The target was a CopC domain-containing protein from Actinomycetota.

Target sequence: MRNLKVLLLAVGLLLSSNQIAFAHAELIKSFPVANSTLTKSPSFIQLEFGETLTTLRSKTVNSITILDSNSHKIATSKILVKKGIARVEIIDKLKLGRYSIKYRVVSADGHVLKSQFKFTLR

Starting nanobody, numbered sequentially like the target: QVQLQESGGGLVQAGGSLRLSCAASGSISHGDTGTWYRQAPGKQREWVATMINGRIHFYASSVEGRFTLSRDNAKNTVYLQMNSLKPEDTAVYYCNLGNKQDRYWGQGTQVTVSS

Predicted structure:
């Protein structure tokens, strides 16, 4: 009875999946949701990632920027980072319109994720 | 129909302490965020501190180590304990409670720190 080859294949697959898990610093969830339409001004932008973000020199390496339709920056808090969460508080109520959220975050293992999305407030 | 009342402000000497309260009427949903802002005369409003779910706390660099957030869920109240106060902390302090878009604003409470 020679089941050792099947066992070694199963172990090999598990080891391979561990390496793939290390590479996953992806955006899991956002508020606002990308391309969504809101009817009330958001109080914050929150991004949740699949792995821990670096807090070392966080204000230098991590950012969330909100731009209005004229590409003017919206006033926010400093970026707030803990575990897999990156967040900014929005200082003032937003005017109706379309907004872009640009972000750059660095995972604890050094993976950089830079992307953007939009939402509408009407 | 949710209303916020800030309280606990006053006049204090530099190095002193105050505890601000932000009480809400009505119900506040799970995952409530408590946020404090301040505005000094002639300056823009600035963020001070944020508490998420009563557990995760963030502070502006200017107040970190001196200010502490806490929450009493039974009273629908968020507190800002302010220690080692400096004249630069003089401002009207505003709280905001809300989960996401249900932002509620109070009238503010004056804090004056004399040298």
């Amino acid at each position: 009875m020679r089941n050792l080859k099947v066992l070694l294949l199963a172990v090999g697959l598990l080891l391979s999946s561990n390496q793939i898990a290390f590479a996953h610093a992806e955006l899991i969830k956002s508020f606002p949701v990308a391309n969504s339409t809101l009817t009330k001004s958001p109080s914050f932008i929150q991004l949740e990632f699949g792995e821990t973000l670096t807090t070392l020199r966080s204000k230098t390496v991590n950012s969330i920027t909100i731009l209005d339709s004229n590409s003017h920056k919206i006033a926010t808090s400093k970026i707030l980072v803990k575990k897999g969460i990156a967040r900014v508080e929005i200082i003032d109520k937003l005017k109706l319109g379309r907004y872009s959220i640009k972000y750059r975050v660095v995972s604890a293992d050094g993976h950089v994720l830079k992307s953007q999305f939009k939402f509408t407030l009407r | 129909q949710v209303q916020l009342q800030e309280s606990g402000g006053g006049l204090v000497q530099a190095g002193g302490s105050l505890r601000l309260s932000c009480a809400a009427s009505g119900s506040i949903s799970h995952g409530d965020t408590g946020t404090w802002y301040r505005q000094a005369p002639g300056k823009q409003r600035e963020w001070v501190a944020t508490m998420i779910n009563g557990r995760i706390h963030f502070y502006a660099s200017s107040v970190e180590g001196r200010f502490t957030l806490s929450r009493d869920n039974a009273k629908n109240t968020v507190y800002l304990q302010m220690n080692s106060l400096k004249p630069e902390d003089t401002a009207v302090y505003y709280c905001n409670l809300g989960n996401k878009q249900d932002r509620y604003w109070g009238q503010g409470t004056q804090v004056t720190v004399s040298s």

All structures and outcomes below are predictions of the interface, not laboratory measurements.

## Mutant 1: F58L

F58L, in the nanobody's CDR2, was predicted to be strongly deleterious relative to the reference (the best design so far, initially the starting nanobody). F58 had lain against target L80, V81 and K82, whereas the mutant could not be placed reliably. Leucine probably covered this strand less well than a broad aromatic ring.

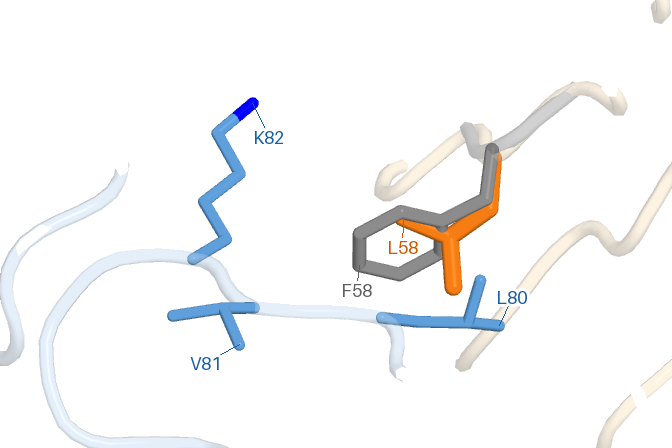
F58L superimposed on the reference pose beside target L80, V81 and K82, with the old side chain gray, the new one orange and target residues blue. In every panel, a dashed line is a polar contact in that particular model; only those that persist from model to model count as bonds in the text.

## Mutant 2: Y59E

Y59E, also in CDR2, was far inferior by the score. Y59 had hydrogen-bonded to target K78 through its backbone, and the mutant had no dependable binding mode. Because glutamate could offer the same backbone bond, the contacts did not explain the decline.

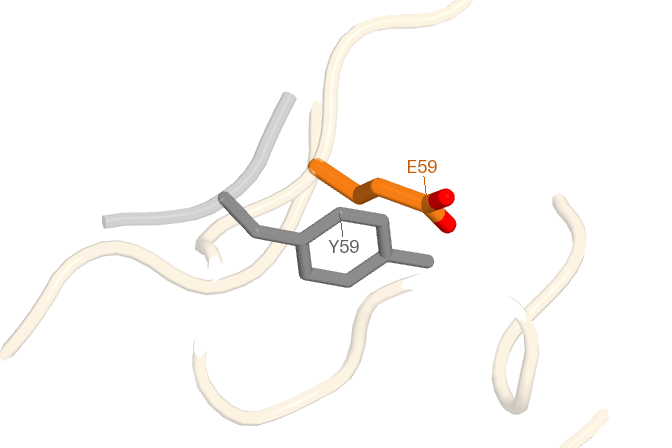
Y59E, with no target residue near enough to be drawn.

## Mutant 3: Y59H

Y59H was predicted to diminish binding, although the backbone bond to target K78 survived. The side chain may therefore have mattered indirectly, perhaps by supporting the nanobody's local conformation.

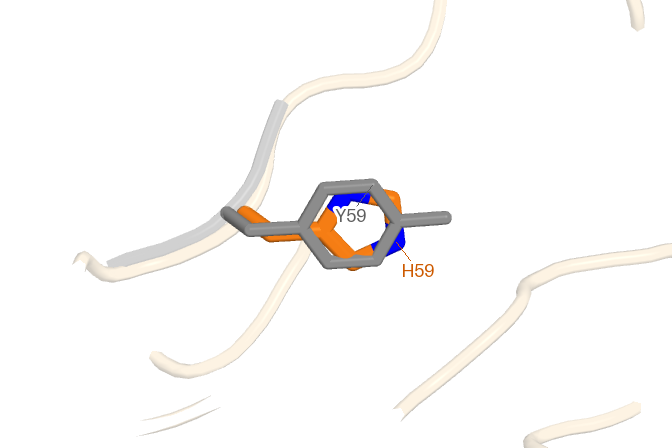
Y59H, with no target residue within drawing range.

## Mutant 4: T33P

The CDR1 substitution T33P was predicted to be highly deleterious. T33 had rested against target R87, but with proline the complex became uncertain. Proline restricts the backbone and lacks an amide hydrogen, so it may have distorted the loop.

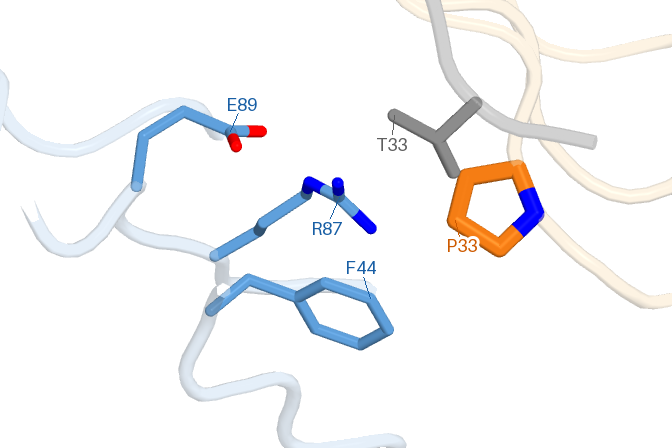
T33P beside target F44, R87 and E89.

## Mutant 5: R103L

R103L, in CDR3, was inferior by the score. Arginine had touched target S43 and hydrogen-bonded to the backbones of S43 and I90; leucine instead met target F44, and the nanobody shifted. Nanobody T35, Y37 and Q44 gained hydrogen bonds to target R87, E89 and D92, respectively. However, T35 lost its packing against E89, and Y37 lost its hold on the target's I90 backbone and I91. The new bonds apparently did not compensate for the original anchoring.

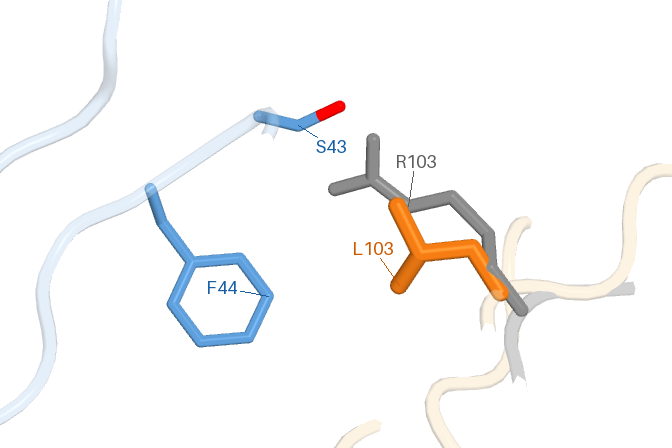
R103L near target S43 and F44, with the old binder superimposed on the new pose.

## Mutant 6: I52Q

I52Q, in CDR2, was predicted to diminish binding sharply. Isoleucine had packed against target R87, and glutamine left no convincing placement. A nonpolar side chain probably suited the hydrocarbon stem of that arginine better than an amide did.

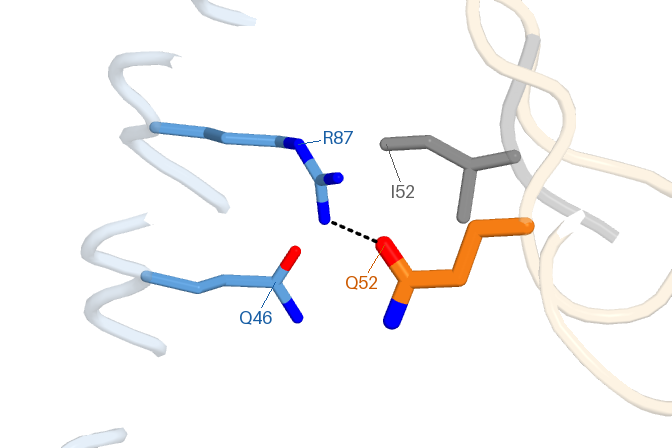
I52Q beside target Q46 and R87.

## Mutant 7: T35K

T35K, in CDR1, was predicted to be deleterious. Lysine retained threonine's contact with target E89, added a salt bridge to it and hydrogen-bonded to target S43, but also approached the like-charged target R87. Nanobody F58 gained contact with R87, while W47, I56 and F58 lost target K78, K82 and V81, respectively. Repulsion and disturbed packing plausibly outweighed the new bonds.

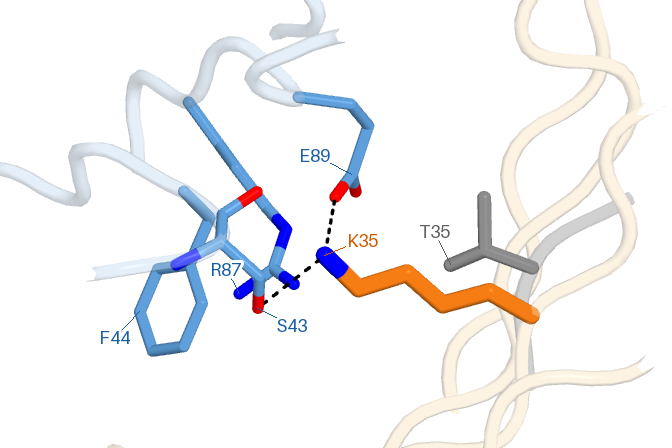
T35K among target S43, F44, R87 and E89.

## Mutant 8: N99S

The CDR3 substitution N99S was predicted to be neutral and was not retained. Asparagine had only grazed target F44, whereas S99 formed a backbone hydrogen bond to target S43. Nanobody F58 meanwhile lost target K82, so these small changes may have cancelled.

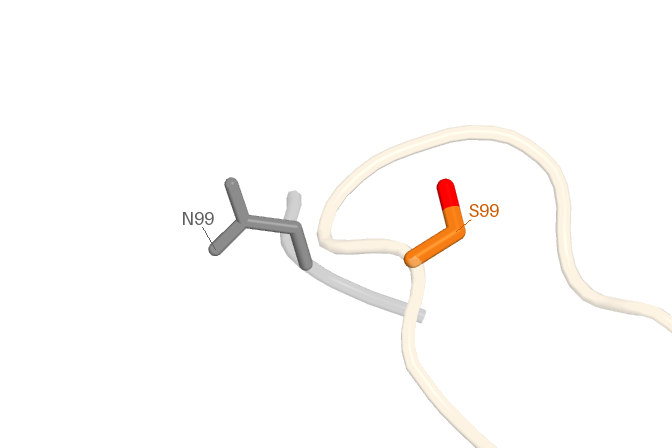
N99S, with no target residue close enough to appear.

## Mutant 9: T33R

T33R was comparable to the reference by the score and was not adopted. In place of threonine's packing against target R87, arginine reached target F44 and formed a salt bridge with E89, while lying near R87's positive charge. Nanobody T35 lost its packing against E89, T50 its hydrogen bond to E89, and F58 its contact with target K82. The salt bridge thus seemed to replace existing interactions rather than add to them.

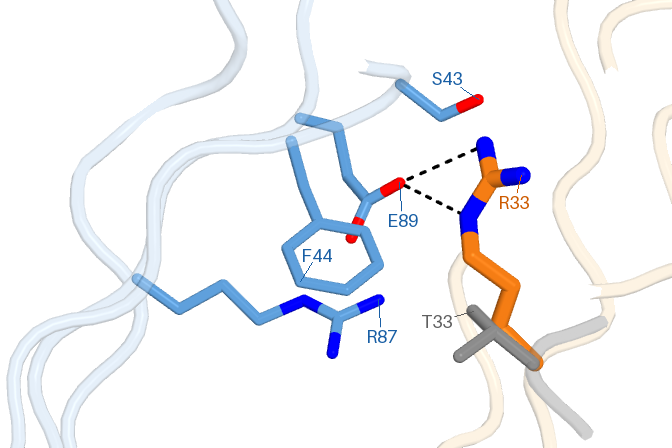
T33R among target S43, F44, R87 and E89.

## Mutant 10: I52L

I52L was predicted to boost binding and became the reference. Leucine preserved the contact with target R87, while nanobody T50 gained target L80 and F58 lost target K82. Together with I52Q, this suggested a preference for a nonpolar residue here, with leucine's branching perhaps allowing a better fit.

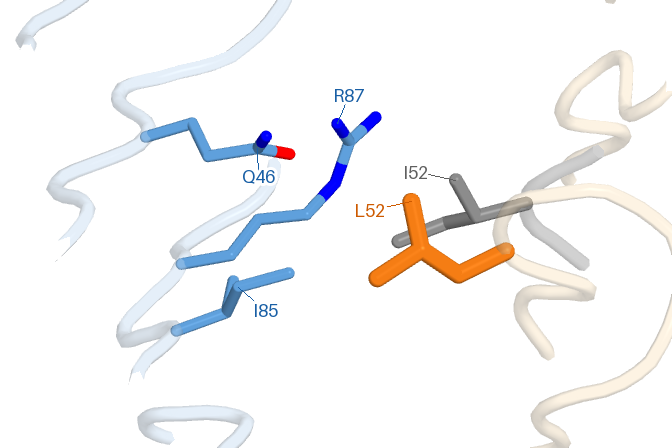
I52L beside target Q46, I85 and R87.

## Mutant 11: Y59R

On the I52L background, Y59R was predicted to be neutral, leaving the reference unchanged. The backbone bond to target K78 persisted, and framework residue R45 gained a salt bridge with target D92. Tyrosine was therefore replaceable, although the contacts did not show why arginine was tolerated when histidine and glutamate were not.

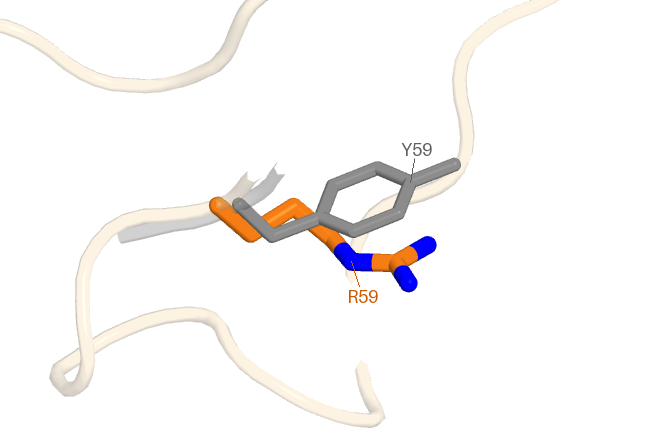
Y59R, with no target residue near enough to be shown.

## Mutant 12: F58I+D102R

F58I+D102R was markedly inferior by the score and produced no reliable complex. In the reference, F58 had contacted target L80 and V81, and D102 in CDR3 had touched target K40. Losing the ring echoed F58L, while arginine could have repelled K40, but the two effects could not be separated.

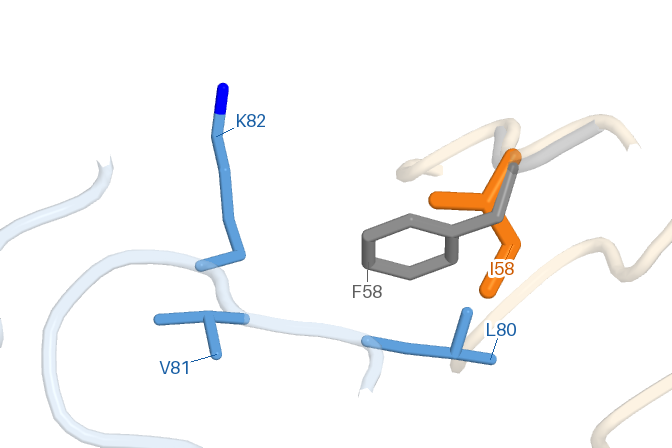
F58I superimposed on the reference pose beside target L80, V81 and K82.

## Mutant 13: Y59G+Q101D

Y59G+Q101D was predicted to diminish binding greatly, leaving the nanobody's position unresolved. Y59 had supplied the backbone bond to target K78, and Q101 in CDR3 had lain against target F31 and K40. Glycine may have loosened the backbone, or aspartate may have suited the nonpolar F31 poorly; neither substitution was tested alone.

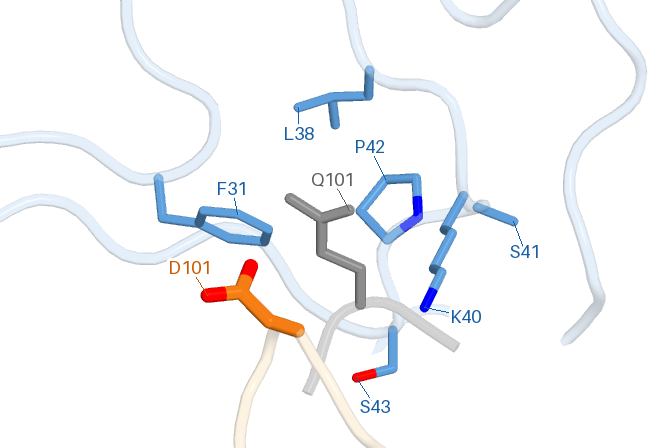
Q101D superimposed on the reference pose near target F31, L38, K40, S41, P42 and S43.

## Mutant 14: T50H

T50H, in CDR2, was predicted to be severely deleterious. Threonine had fitted against target L80 and E89 and hydrogen-bonded to the latter. The mutant yielded no trustworthy arrangement, possibly because the imidazole ring was too bulky for this space.

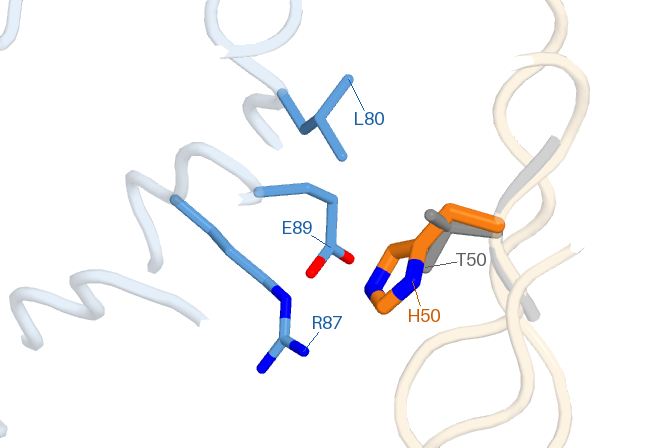
T50H superimposed on the reference pose among target L80, R87 and E89.

## Mutant 15: I56D

The CDR2 substitution I56D was predicted to be beneficial and joined I52L in the reference. Isoleucine had merely touched target K82; aspartate kept that contact and added a salt bridge. Charge complementarity was the likely advantage, despite nanobody Q101 losing contact with target K40.

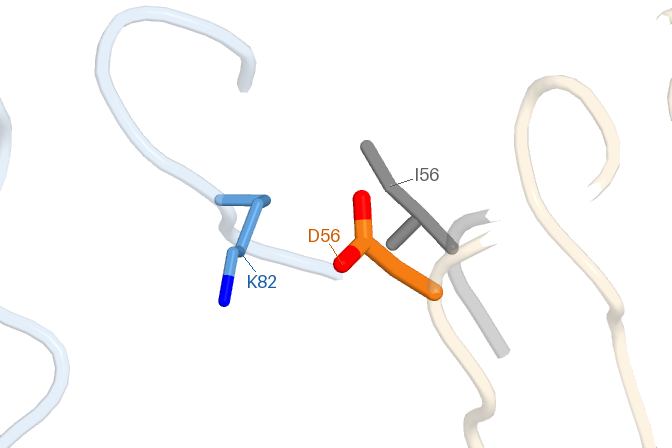
I56D beside target K82.

## Mutant 16: T35V+Q101A

T35V+Q101A was superior by the score, and both substitutions were retained. T35 had touched and hydrogen-bonded to target E89 in the reference; valine, similar in shape, kept only the packing. Alanine preserved Q101's contact with target F31. Compact nonpolar residues apparently suited these sites, but the contacts offered no clear cause for the gain, and neither substitution could be credited individually.

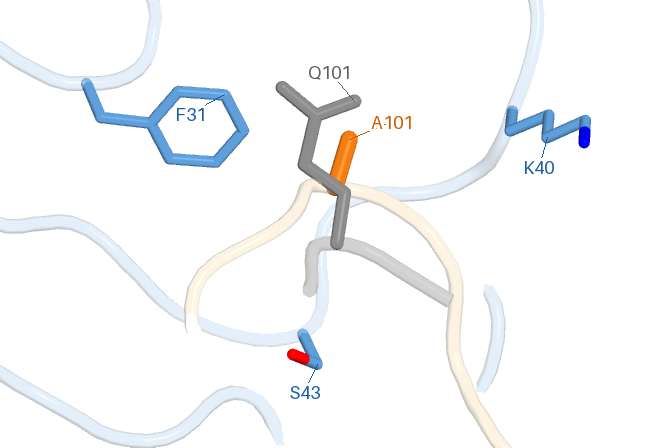
Q101A near target F31, K40 and S43.

## The final design and the target's preferences

The best design overall, T35V+I52L+I56D+Q101A, was far superior to the starting nanobody by the score, and its interface was predicted with confidence.

Final sequence: QVQLQESGGGLVQAGGSLRLSCAASGSISHGDTGVWYRQAPGKQREWVATMLNGRDHFYASSVEGRFTLSRDNAKNTVYLQMNSLKPEDTAVYYCNLGNKADRYWGQGTQVTVSS

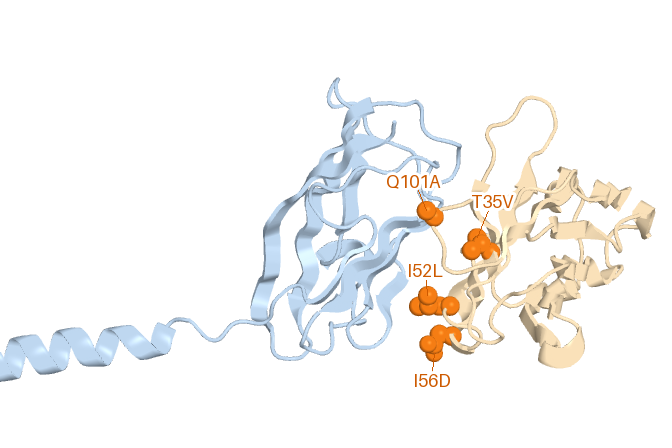
The final complex, with the target pale blue, the binder pale orange and the substituted side chains as orange spheres.

The predictions favored close packing across the target strands bearing L80, V81, R87 and E89. On the nanobody, this meant an aromatic F58 over L80 and V81, a nonpolar L52 against R87, a small T50 hydrogen-bonded to E89, and a compact residue such as valine at 35. T33 also met R87, although arginine was tolerated in its place. Among framework residues, W47 covered target S77, K78, L80 and E89, Y37 bonded to the target's I90 backbone, and Y37 and R45 contacted target I91; these three were never varied.

Acidic residues suited the target's lysines, with nanobody D56 pairing with K82 and D102 with K40 in the final model. Alanine sufficed at nanobody position 101 against target F31, arginine was preferred to leucine at 103 beside target S43, and tyrosine or arginine served at 59, whose backbone bonded to target K78.

The predictions argued against proline at nanobody position 33, histidine at 50, glutamine at 52, loss of the ring at 58, and glutamate or histidine at 59. Positive residues introduced at 33 or 35 brought no predicted advantage, probably because pairing with target E89 also placed them beside R87 and displaced existing contacts.